Mutating a nanobody against a bacterial DUF4160 domain-containing protein

The surface that the binder covers is small and mixed. One edge strand of the target offers greasy and charged side chains in turn, a neighbouring loop adds acidic and basic ones, and a helix presents a greasy patch followed by polar and positively charged residues. The target is a bacterial DUF4160 domain-containing protein, and the binder is a nanobody. Structures and outcomes alike are computed, not measured: each complex is modelled, and its binding is predicted from the modelled interface.

Target sequence: MPVVFEKDGYKFFFYSNDHRPVHVHVRHGDGEAVFDVEDGVELRESQSMKVNELSRAQRLAREHRQLIVEKWYEHLG
Starting nanobody: QVQLQESGGGLVQAGGSLRLSCAVSGIIFSRAAIYWYRQAPGKQRELVAIITKTLLTVYADSAKGRFTISRDNTKNTVYLQMDNLKPEDTAVYYCNAQIRDDDYWGQGTQVTVSS

Co-folded model of the target and the binder:
Amino acid sequence: MPVVFEKDGYKFFFYSNDHRPVHVHVRHGDGEAVFDVEDGVELRESQSMKVNELSRAQRLAREHRQLIVEKWYEHLG
Amino acid sequence: QVQLQESGGGLVQAGGSLRLSCAVSGIIFSRAAIYWYRQAPGKQRELVAIITKTLLTVYADSAKGRFTISRDNTKNTVYLQMDNLKPEDTAVYYCNAQIRDDDYWGQGTQVTVSS
């Protein structure tokens, strides 16, 4: 499970067998979400994530989108 | 020129319903995720509902079971059906369209729920 980065209790990571489109998993507390990051940042999936947590996670993903994409191609591409 | 125009707000008695609309132009609407926010006086703006381009929906706990977000890509419009309204739902409601790394805001529509 490659961790891309962690901030404010939000952990952004990949599973080792993830496939395109380019996306990132985020975990905060008991919740998890998936964002597509290939063309901007868009919520794909959400489980047990409050809307405020999703808003913050999306902001963090937008701020670190280039890093997420670079790490994707390093680990999974 | 991207424009988001909310409509459908107004004064309604508790227990009543309103349907908000957000008409969007100037972007490829079918590629945007649409968010409804609200802000009551003296409070922080809060996210109420999300609908993605693939029709995934997410609701705040305060909205679950009472509000329904939907979209019509042929009319470039997103809707928020609000049922069983409570005075606590009184706020200015804003739509927000997000595409790529850009986000766009409407000017808001006032919803007032009287007891």
């Amino acid at each position: 499970m490659p961790v891309v980065f962690e901030k404010d209790g939000y952990k952004f990571f990949f599973y080792s067998n993830d496939h395109r489109p380019v996306h990132v998993h985020v975990r905060h507390g008991d919740g998890e979400a998936v964002f597509d990051v290939e063309d901007g940042v868009e919520l794909r999936e959400s489980q047990s994530m409050k809307v405020n947590e999703l808003s913050r996670a999306q902001r963090l993903a937008r701020e670190h989108r280039q890093l997420i994409v670079e790490k994707w191609y390093e680990h999974l591409g | 020129q991207v424009q988001l125009q909310e409509s459908g707000g107004g004064l309604v008695q508790a227990g009543g319903s309103l349907r908000l609309s957000c008409a969007v132009s100037g972007i490829i609407f079918s590629r945007a995720a649409i968010y409804w926010y609200r802000q009551a006086p003296g409070k922080q703006r809060e996210l109420v509902a999300i609908i993605t381009k693939t029709l995934l929906t997410v609701y705040a706990d305060s909205a679950k079971g009472r509000f329904t977000i939907s979209r019509d890509n042929t009319k470039n419009t997103v809707y928020l059906q609000m049922d069983n309204l409570k005075p606590e739902d009184t706020a200015v409601y804003y739509c927000n369209a997000q595409i790529r790394d850009d986000d766009y805001w409407g000017q808001g529509t006032q919803v007032t729920v009287s007891s």

Residues are numbered sequentially along each chain, not by an antibody scheme. On the target, the strand runs through E42 to S46, the loops supply D39 to V41 plus M49 and K50, and the helices supply V51, L54, S55, Q58 and R62. In the starting model, the nanobody's CDR2 lies along the strand and reaches the helix at L54, while its CDR3 sits between D39 and R62. Each mutant below is compared with the incumbent, the best design so far.

Q: Y59 in CDR2 lightly contacts the target's V51, and D101 in CDR3 sits near G40, V41, R62 and R65. In the computational model, does Y59W with D101A tighten or loosen the complex?
A: It loosens the complex, by prediction, and the incumbent stays. The model finds no reliable placement for either new side chain. Losing a negative charge near two arginines may contribute, but the mutations came together and can't be separated.

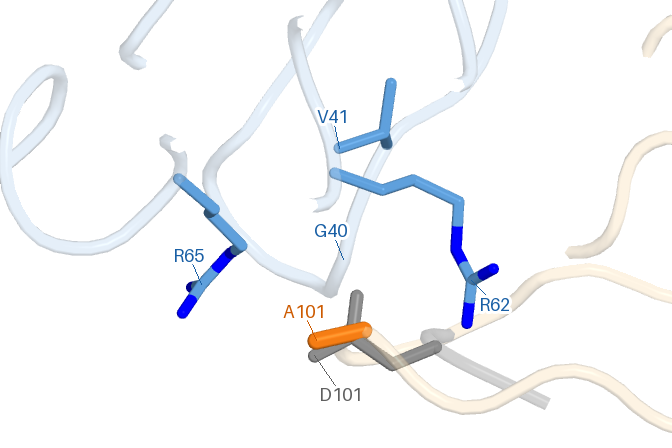
Close-up of D101A near the target's G40, V41, R62 and R65, with the old side chain gray, the new one orange and the target blue. These views use one predicted model apiece and draw its polar contacts as dashes; the text follows the consensus of the predictions, so the two can differ.

Q: L56 in CDR2 packs against the target's L43, R44 and E45; R100 in CDR3 packs on D39 and forms a salt bridge with it. For my report, what is the expected effect of L56R plus R100G on binding?
A: Expected to diminish binding, so the incumbent stays. The pose is too uncertain to read new contacts from. One plausible cause is that R56 brings a positive charge close to the target's R44, though this pair alone can't say which mutation does the harm.

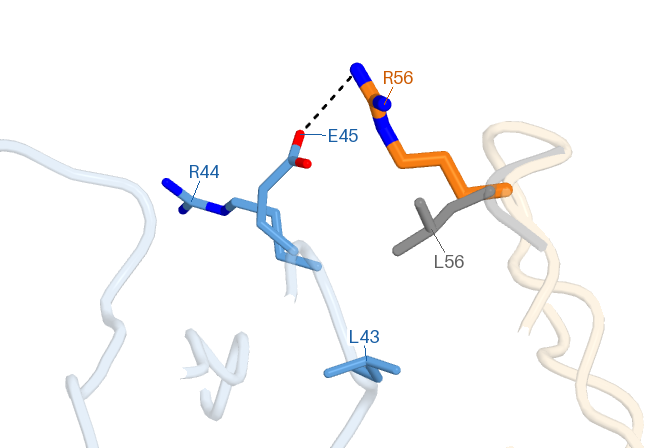
Close-up of L56R beside the target's L43, R44 and E45.

Q: K53 in CDR2 packs on the target's E42 and pairs with its charge. Does the K53A variant retain, exceed or fall short of the incumbent's predicted binding?
A: It falls short, and K53 is kept. No dependable contact can be assigned to A53. The likely reason is simple: alanine has no charge to offer E42.

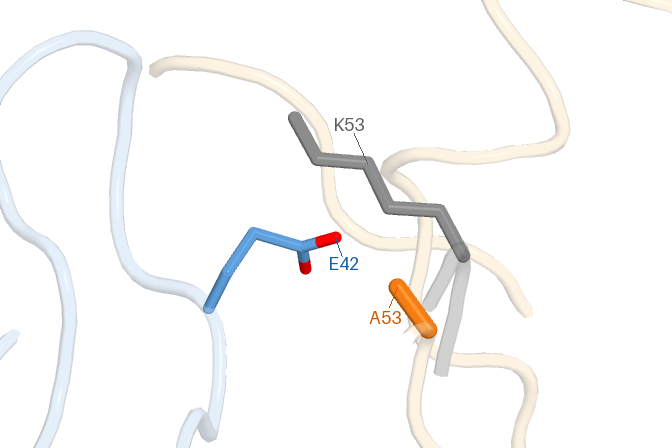
Close-up of K53A next to the target's E42.

Q: L56 again, still packed against the target's L43, R44 and E45. How would L56Q change the interaction?
A: It would weaken it, according to the prediction, and the incumbent stays. The modelled interface is no longer trustworthy. Glutamine is polar, so it probably makes a poorer partner for L43 than leucine does.

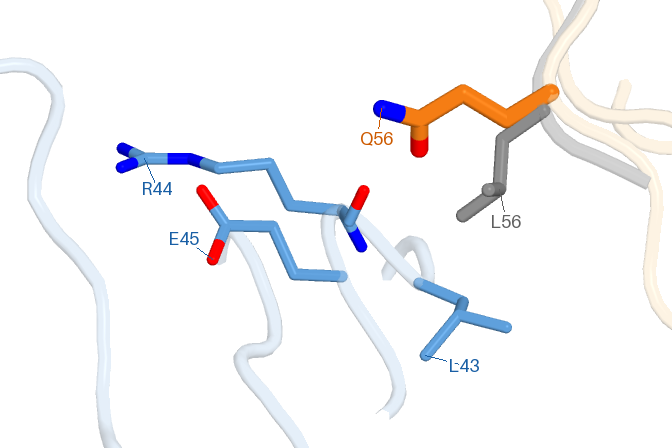
L56Q, laid onto the earlier design's pose, with the target's L43, R44 and E45.

Q: Claim: the L56Y variant, which changes the same L43, R44 and E45 contact, and the incumbent bind the target about equally. True or false?
A: True, about equally, as far as the model can tell; the incumbent stays. Y56 keeps all three contacts, and its side chain adds a hydrogen bond to the backbone of the target's S46. Elsewhere, Q98 loses its hydrogen bond to R62 while the backbone of D101 gains one. An aromatic ring apparently supplies enough greasy surface to stand in for leucine.

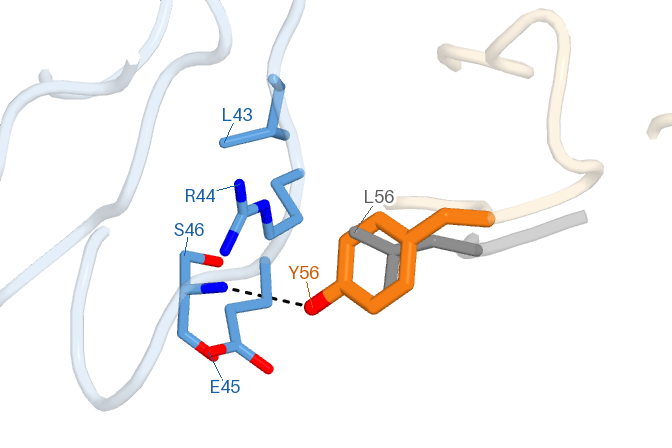
Close-up of L56Y with the target's L43, R44, E45 and S46.

Q: T52 in CDR2 packs on the target's L43, and its neighbour K53 packs on and pairs with E42. With T52W and K53R together, is binding tightened or loosened?
A: Seemingly neither, in the prediction, so the pair is not carried forward. W52 spreads over F35, E42, L43 and Q58. R53 pairs with D39 instead of E42, though it still packs on E42 and its backbone hydrogen-bonds there. I50 and V58 also pack on V51, and D103 pairs with R59. The contacts don't show why so many additions bring no predicted gain.

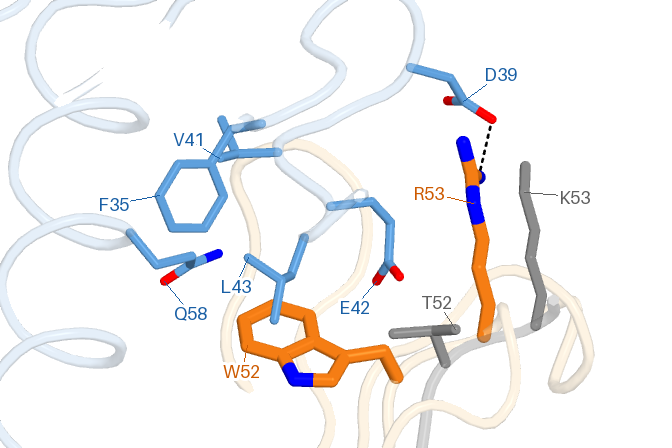
Close-up of T52W and K53R with the target's F35, D39, V41, E42, L43 and Q58.

Q: R100 packs on and pairs with the target's D39, while D101 lies near G40, V41, R62 and R65. In the model, does R100K with D101G tighten or loosen the complex?
A: It loosens it, by prediction, and the incumbent stays. Neither new residue has a pose worth trusting. Lysine keeps the positive charge at 100, so the loss of the negative charge at 101 is a reasonable suspect, but the pair leaves this open.

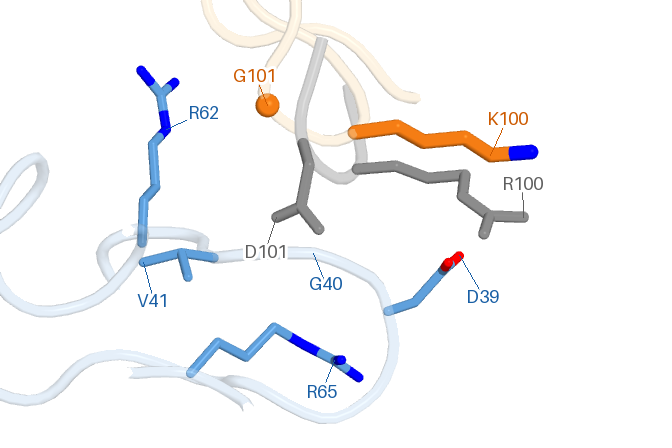
Close-up of R100K and D101G with the target's D39, G40, V41, R62 and R65.

Q: L56 packs on the target's L43, R44 and E45. What is the expected effect of L56I on binding, in short?
A: Expected to diminish binding; leucine stays. The model can't place I56 with confidence. Isoleucine is as greasy as leucine and equal in size, so the different shape of the side chain is probably what matters.

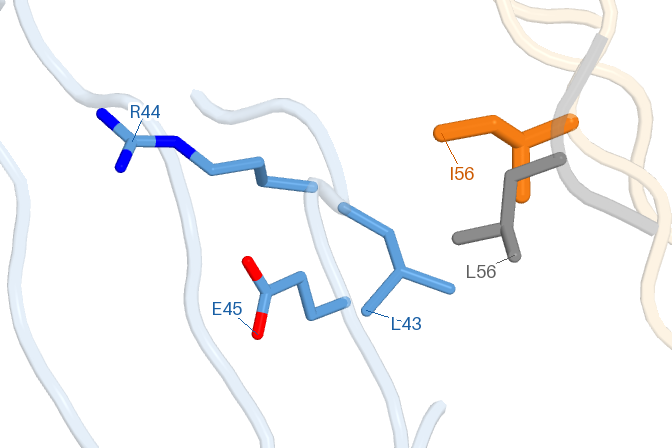
Close-up of L56I with the target's L43, R44 and E45.

Q: T52 packs on the target's L43, and L56 on L43, R44 and E45. Does the variant with T52I and L56R retain, exceed or fall short of the incumbent's predicted binding?
A: It falls short, and the incumbent stays. Once more there is no clear pose. Placing an arginine near the target's R44 is again a likely problem, while the part played by T52I is unknown.

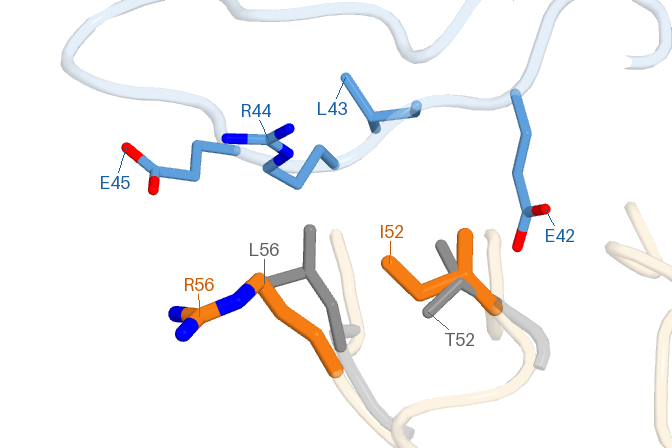
T52I and L56R, laid onto the earlier design's pose, with the target's E42, L43, R44 and E45.

Q: R100 packs on and pairs with the target's D39; D102, also in CDR3, only lightly contacts R62. How would R100G with D102G change the interaction?
A: It likely wouldn't change it, the model suggests, and the incumbent stays. G100 now only grazes D39, G40, V41 and R62, G102 still touches R62 lightly, and D103 loses its salt bridge with R62. The contacts show losses without explaining why the prediction holds level.

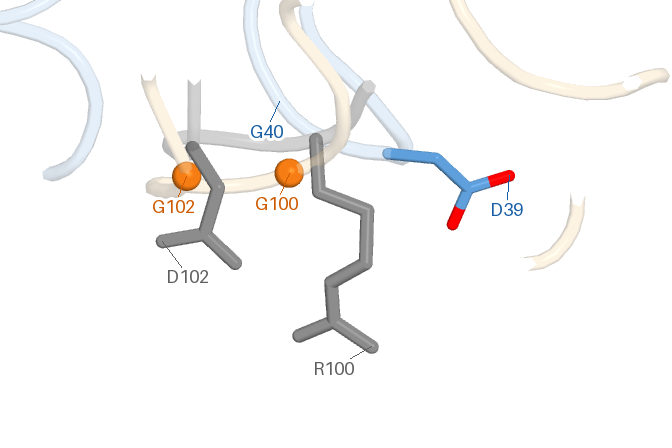
Close-up of R100G and D102G with the target's D39 and G40.

Q: Claim: with R100G alone, which gives up the packing and salt bridge to the target's D39, the variant and the incumbent bind about equally. True or false?
A: False; the variant is predicted to bind better, and R100G is carried forward. The backbone of G100 hydrogen-bonds to E42 and R62. D101 packs on G40, and its side chain hydrogen-bonds to the backbone of V41; V58 now packs on V51 too. Removing the bulky arginine probably lets the loop sit closer. Since D102G alongside it brought no gain, D102 seems worth keeping, and L56R becomes the likelier culprit in the earlier pair with R100G.

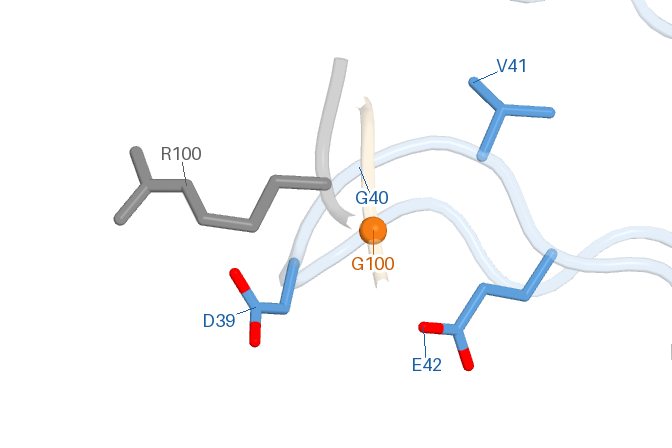
Close-up of R100G with the target's D39, G40, V41 and E42.

Q: V58 in CDR2 packs on the target's V51 and L54. With V58D, is binding tightened or loosened?
A: Loosened, and by a wide margin, in the prediction; the incumbent stays. No credible pose remains. A charged aspartate is most likely a bad fit against two greasy residues.

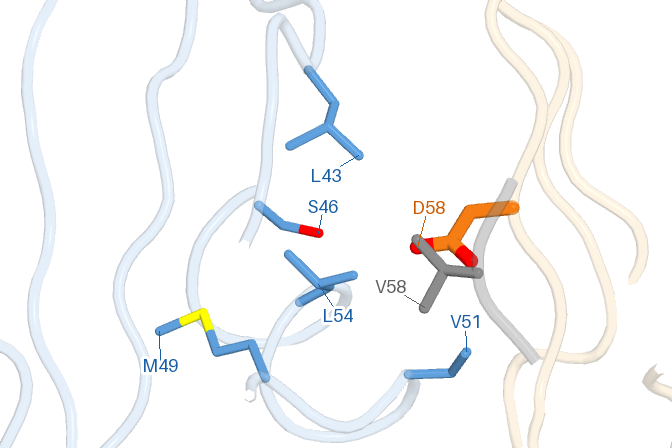
Close-up of V58D with the target's L43, S46, M49, V51 and L54.

Q: Y59 lightly contacts the target's V51, and D103 in CDR3 forms a salt bridge with R62. In the model, does Y59I with D103E tighten or loosen the complex?
A: It tightens the complex greatly, by prediction, and both mutations are carried forward. Yet the listed contacts hardly move: I59 still touches V51 lightly, E103 still pairs with R62, and R31 even loses a salt bridge with D39. Glutamate preserves the needed charge, but the contacts don't explain so large a gain, or which mutation earns it.

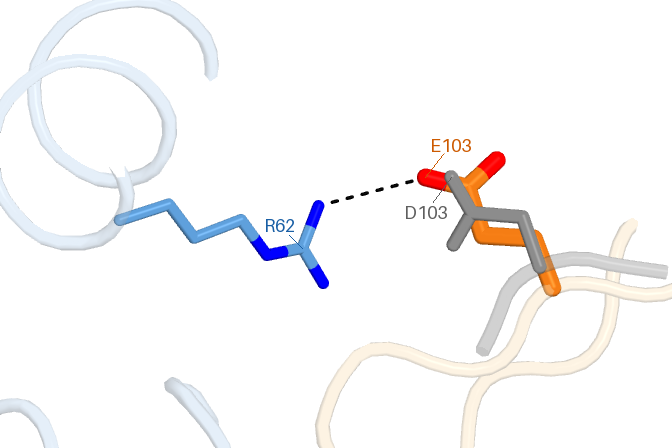
Close-up of D103E with the target's R62.

Q: L56 now packs on the target's L43 and E45, and the backbone of G100 hydrogen-bonds to E42 and R62. What is the expected effect of L56Q plus G100S?
A: Expected to diminish binding severely, so the incumbent stays. Q56 keeps only E45, S100 merely grazes D39, G40 and R62, and D101 loses both its packing and its salt bridge with R62. L56Q was predicted to be harmful alone, so G100S can't be blamed with certainty.

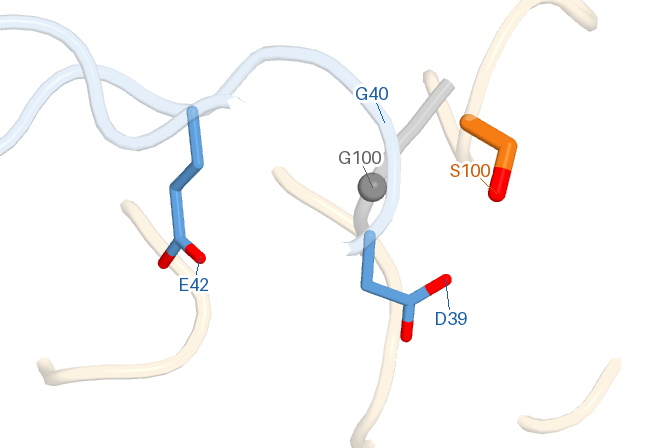
Close-up of G100S with the target's D39, G40 and E42.

Q: T52 packs on the target's L43, and L56 on L43 and E45. Does the variant with T52D and L56I retain, exceed or fall short of the incumbent's predicted binding?
A: It falls far short, and the incumbent stays. The model offers no firm placement for either residue. L56I already looked harmful alone; D52 may add to the damage by bringing a negative charge near E42.

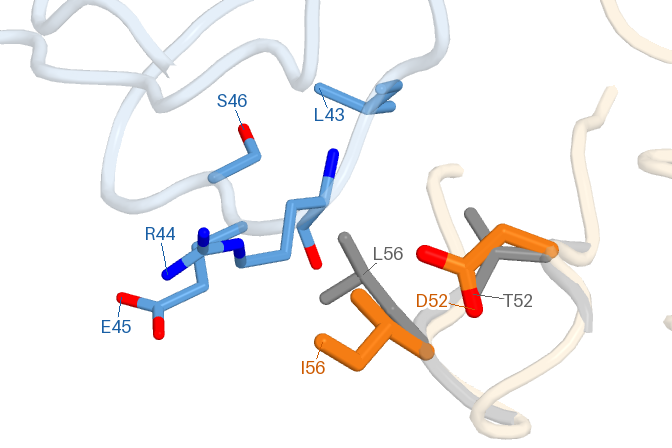
T52D and L56I, laid onto the earlier design's pose, with the target's L43, R44, E45 and S46.

Q: The backbone of G100 hydrogen-bonds to the target's E42 and R62, and E103 pairs with R62. How would G100Y with E103L change the interaction?
A: It would weaken it drastically, by prediction, and the incumbent stays. Y100 packs on D39, but the backbone bonds are gone. L103 only brushes R62, and D101 loses its packing and salt bridge there. Leucine has no charge to offer R62, a likely part of the loss, though the mutations aren't separated.

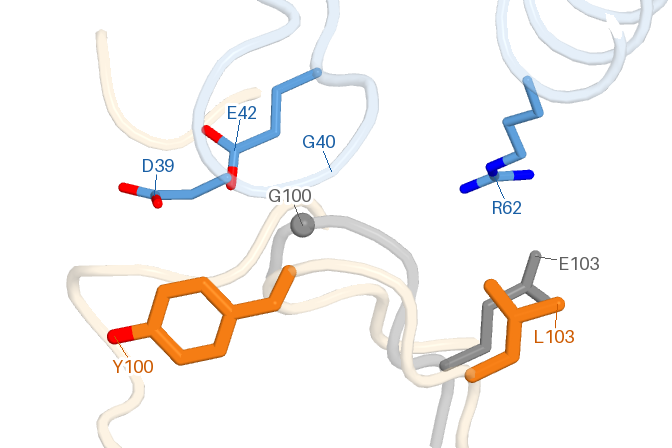
Close-up of G100Y and E103L with the target's D39, G40, E42 and R62.

Q: I28 in CDR1 and L55 in CDR2 have no steady contact with the target. Claim: the variant with I28T and L55G and the incumbent bind about equally. True or false?
A: False; the variant is predicted to bind better, and both mutations are carried forward. T28 and G55 make no steady contact either, so the interface doesn't explain the gain. Both mutations remove greasy side chains that the target wasn't using, but any link to binding is a guess.

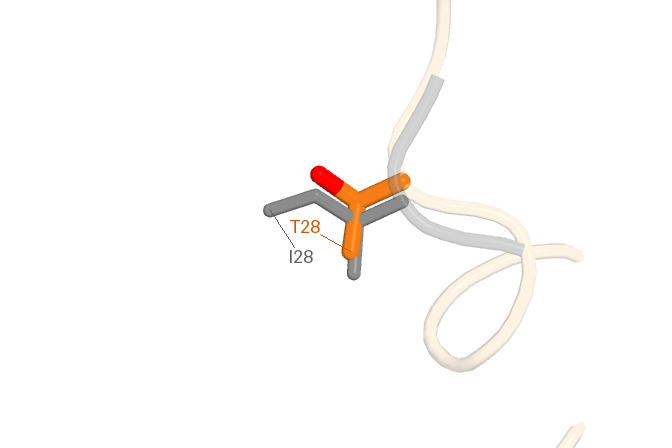
Close-up of I28T, with no target residue close enough to be drawn.

This last mutant is the overall best, carrying I28T, L55G, Y59I, R100G and D103E, and it is predicted to bind far better than the starting design.

Final nanobody: QVQLQESGGGLVQAGGSLRLSCAVSGITFSRAAIYWYRQAPGKQRELVAIITKTGLTVIADSAKGRFTISRDNTKNTVYLQMDNLKPEDTAVYYCNAQIGDDEYWGQGTQVTVSS

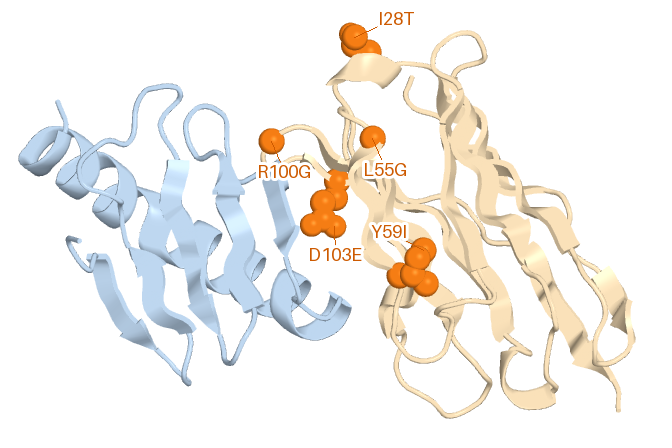
The whole final complex, with the target pale blue, the binder pale orange and the side chains that differ from the start as orange spheres.

What does this target want from a binder? Along its strand, the predictions favor leucine at 56, against L43 and E45. Tyrosine does about as well, glutamine and isoleucine do worse, and arginine appears only in losing pairs. At 53, a positive charge suits E42: alanine loses, while arginine holds level alongside T52W. Threonine at 52 is a sound default; isoleucine and aspartate there were tried only in losing pairs.

Against the helix, position 58 calls for a greasy side chain facing V51 and L54, and a charge there is best avoided. Around R62, the predictions favor acids at 101 and 103. Both aspartate and glutamate can pair from 103, whereas the losses at 101 and with E103L all came in combinations. Glycine at 100 beats arginine when tested alone; lysine, serine and tyrosine there failed only alongside other mutations.

Y35, L47, D61 and Q98 also make contacts in the final model, with Q58, V51, K50, and Q58 plus R62 respectively. They were never mutated, so keeping them is a cautious choice, not a tested one. The gains with Y59I and D103E, and with I28T and L55G, are best kept as pairs until each mutation is tried alone.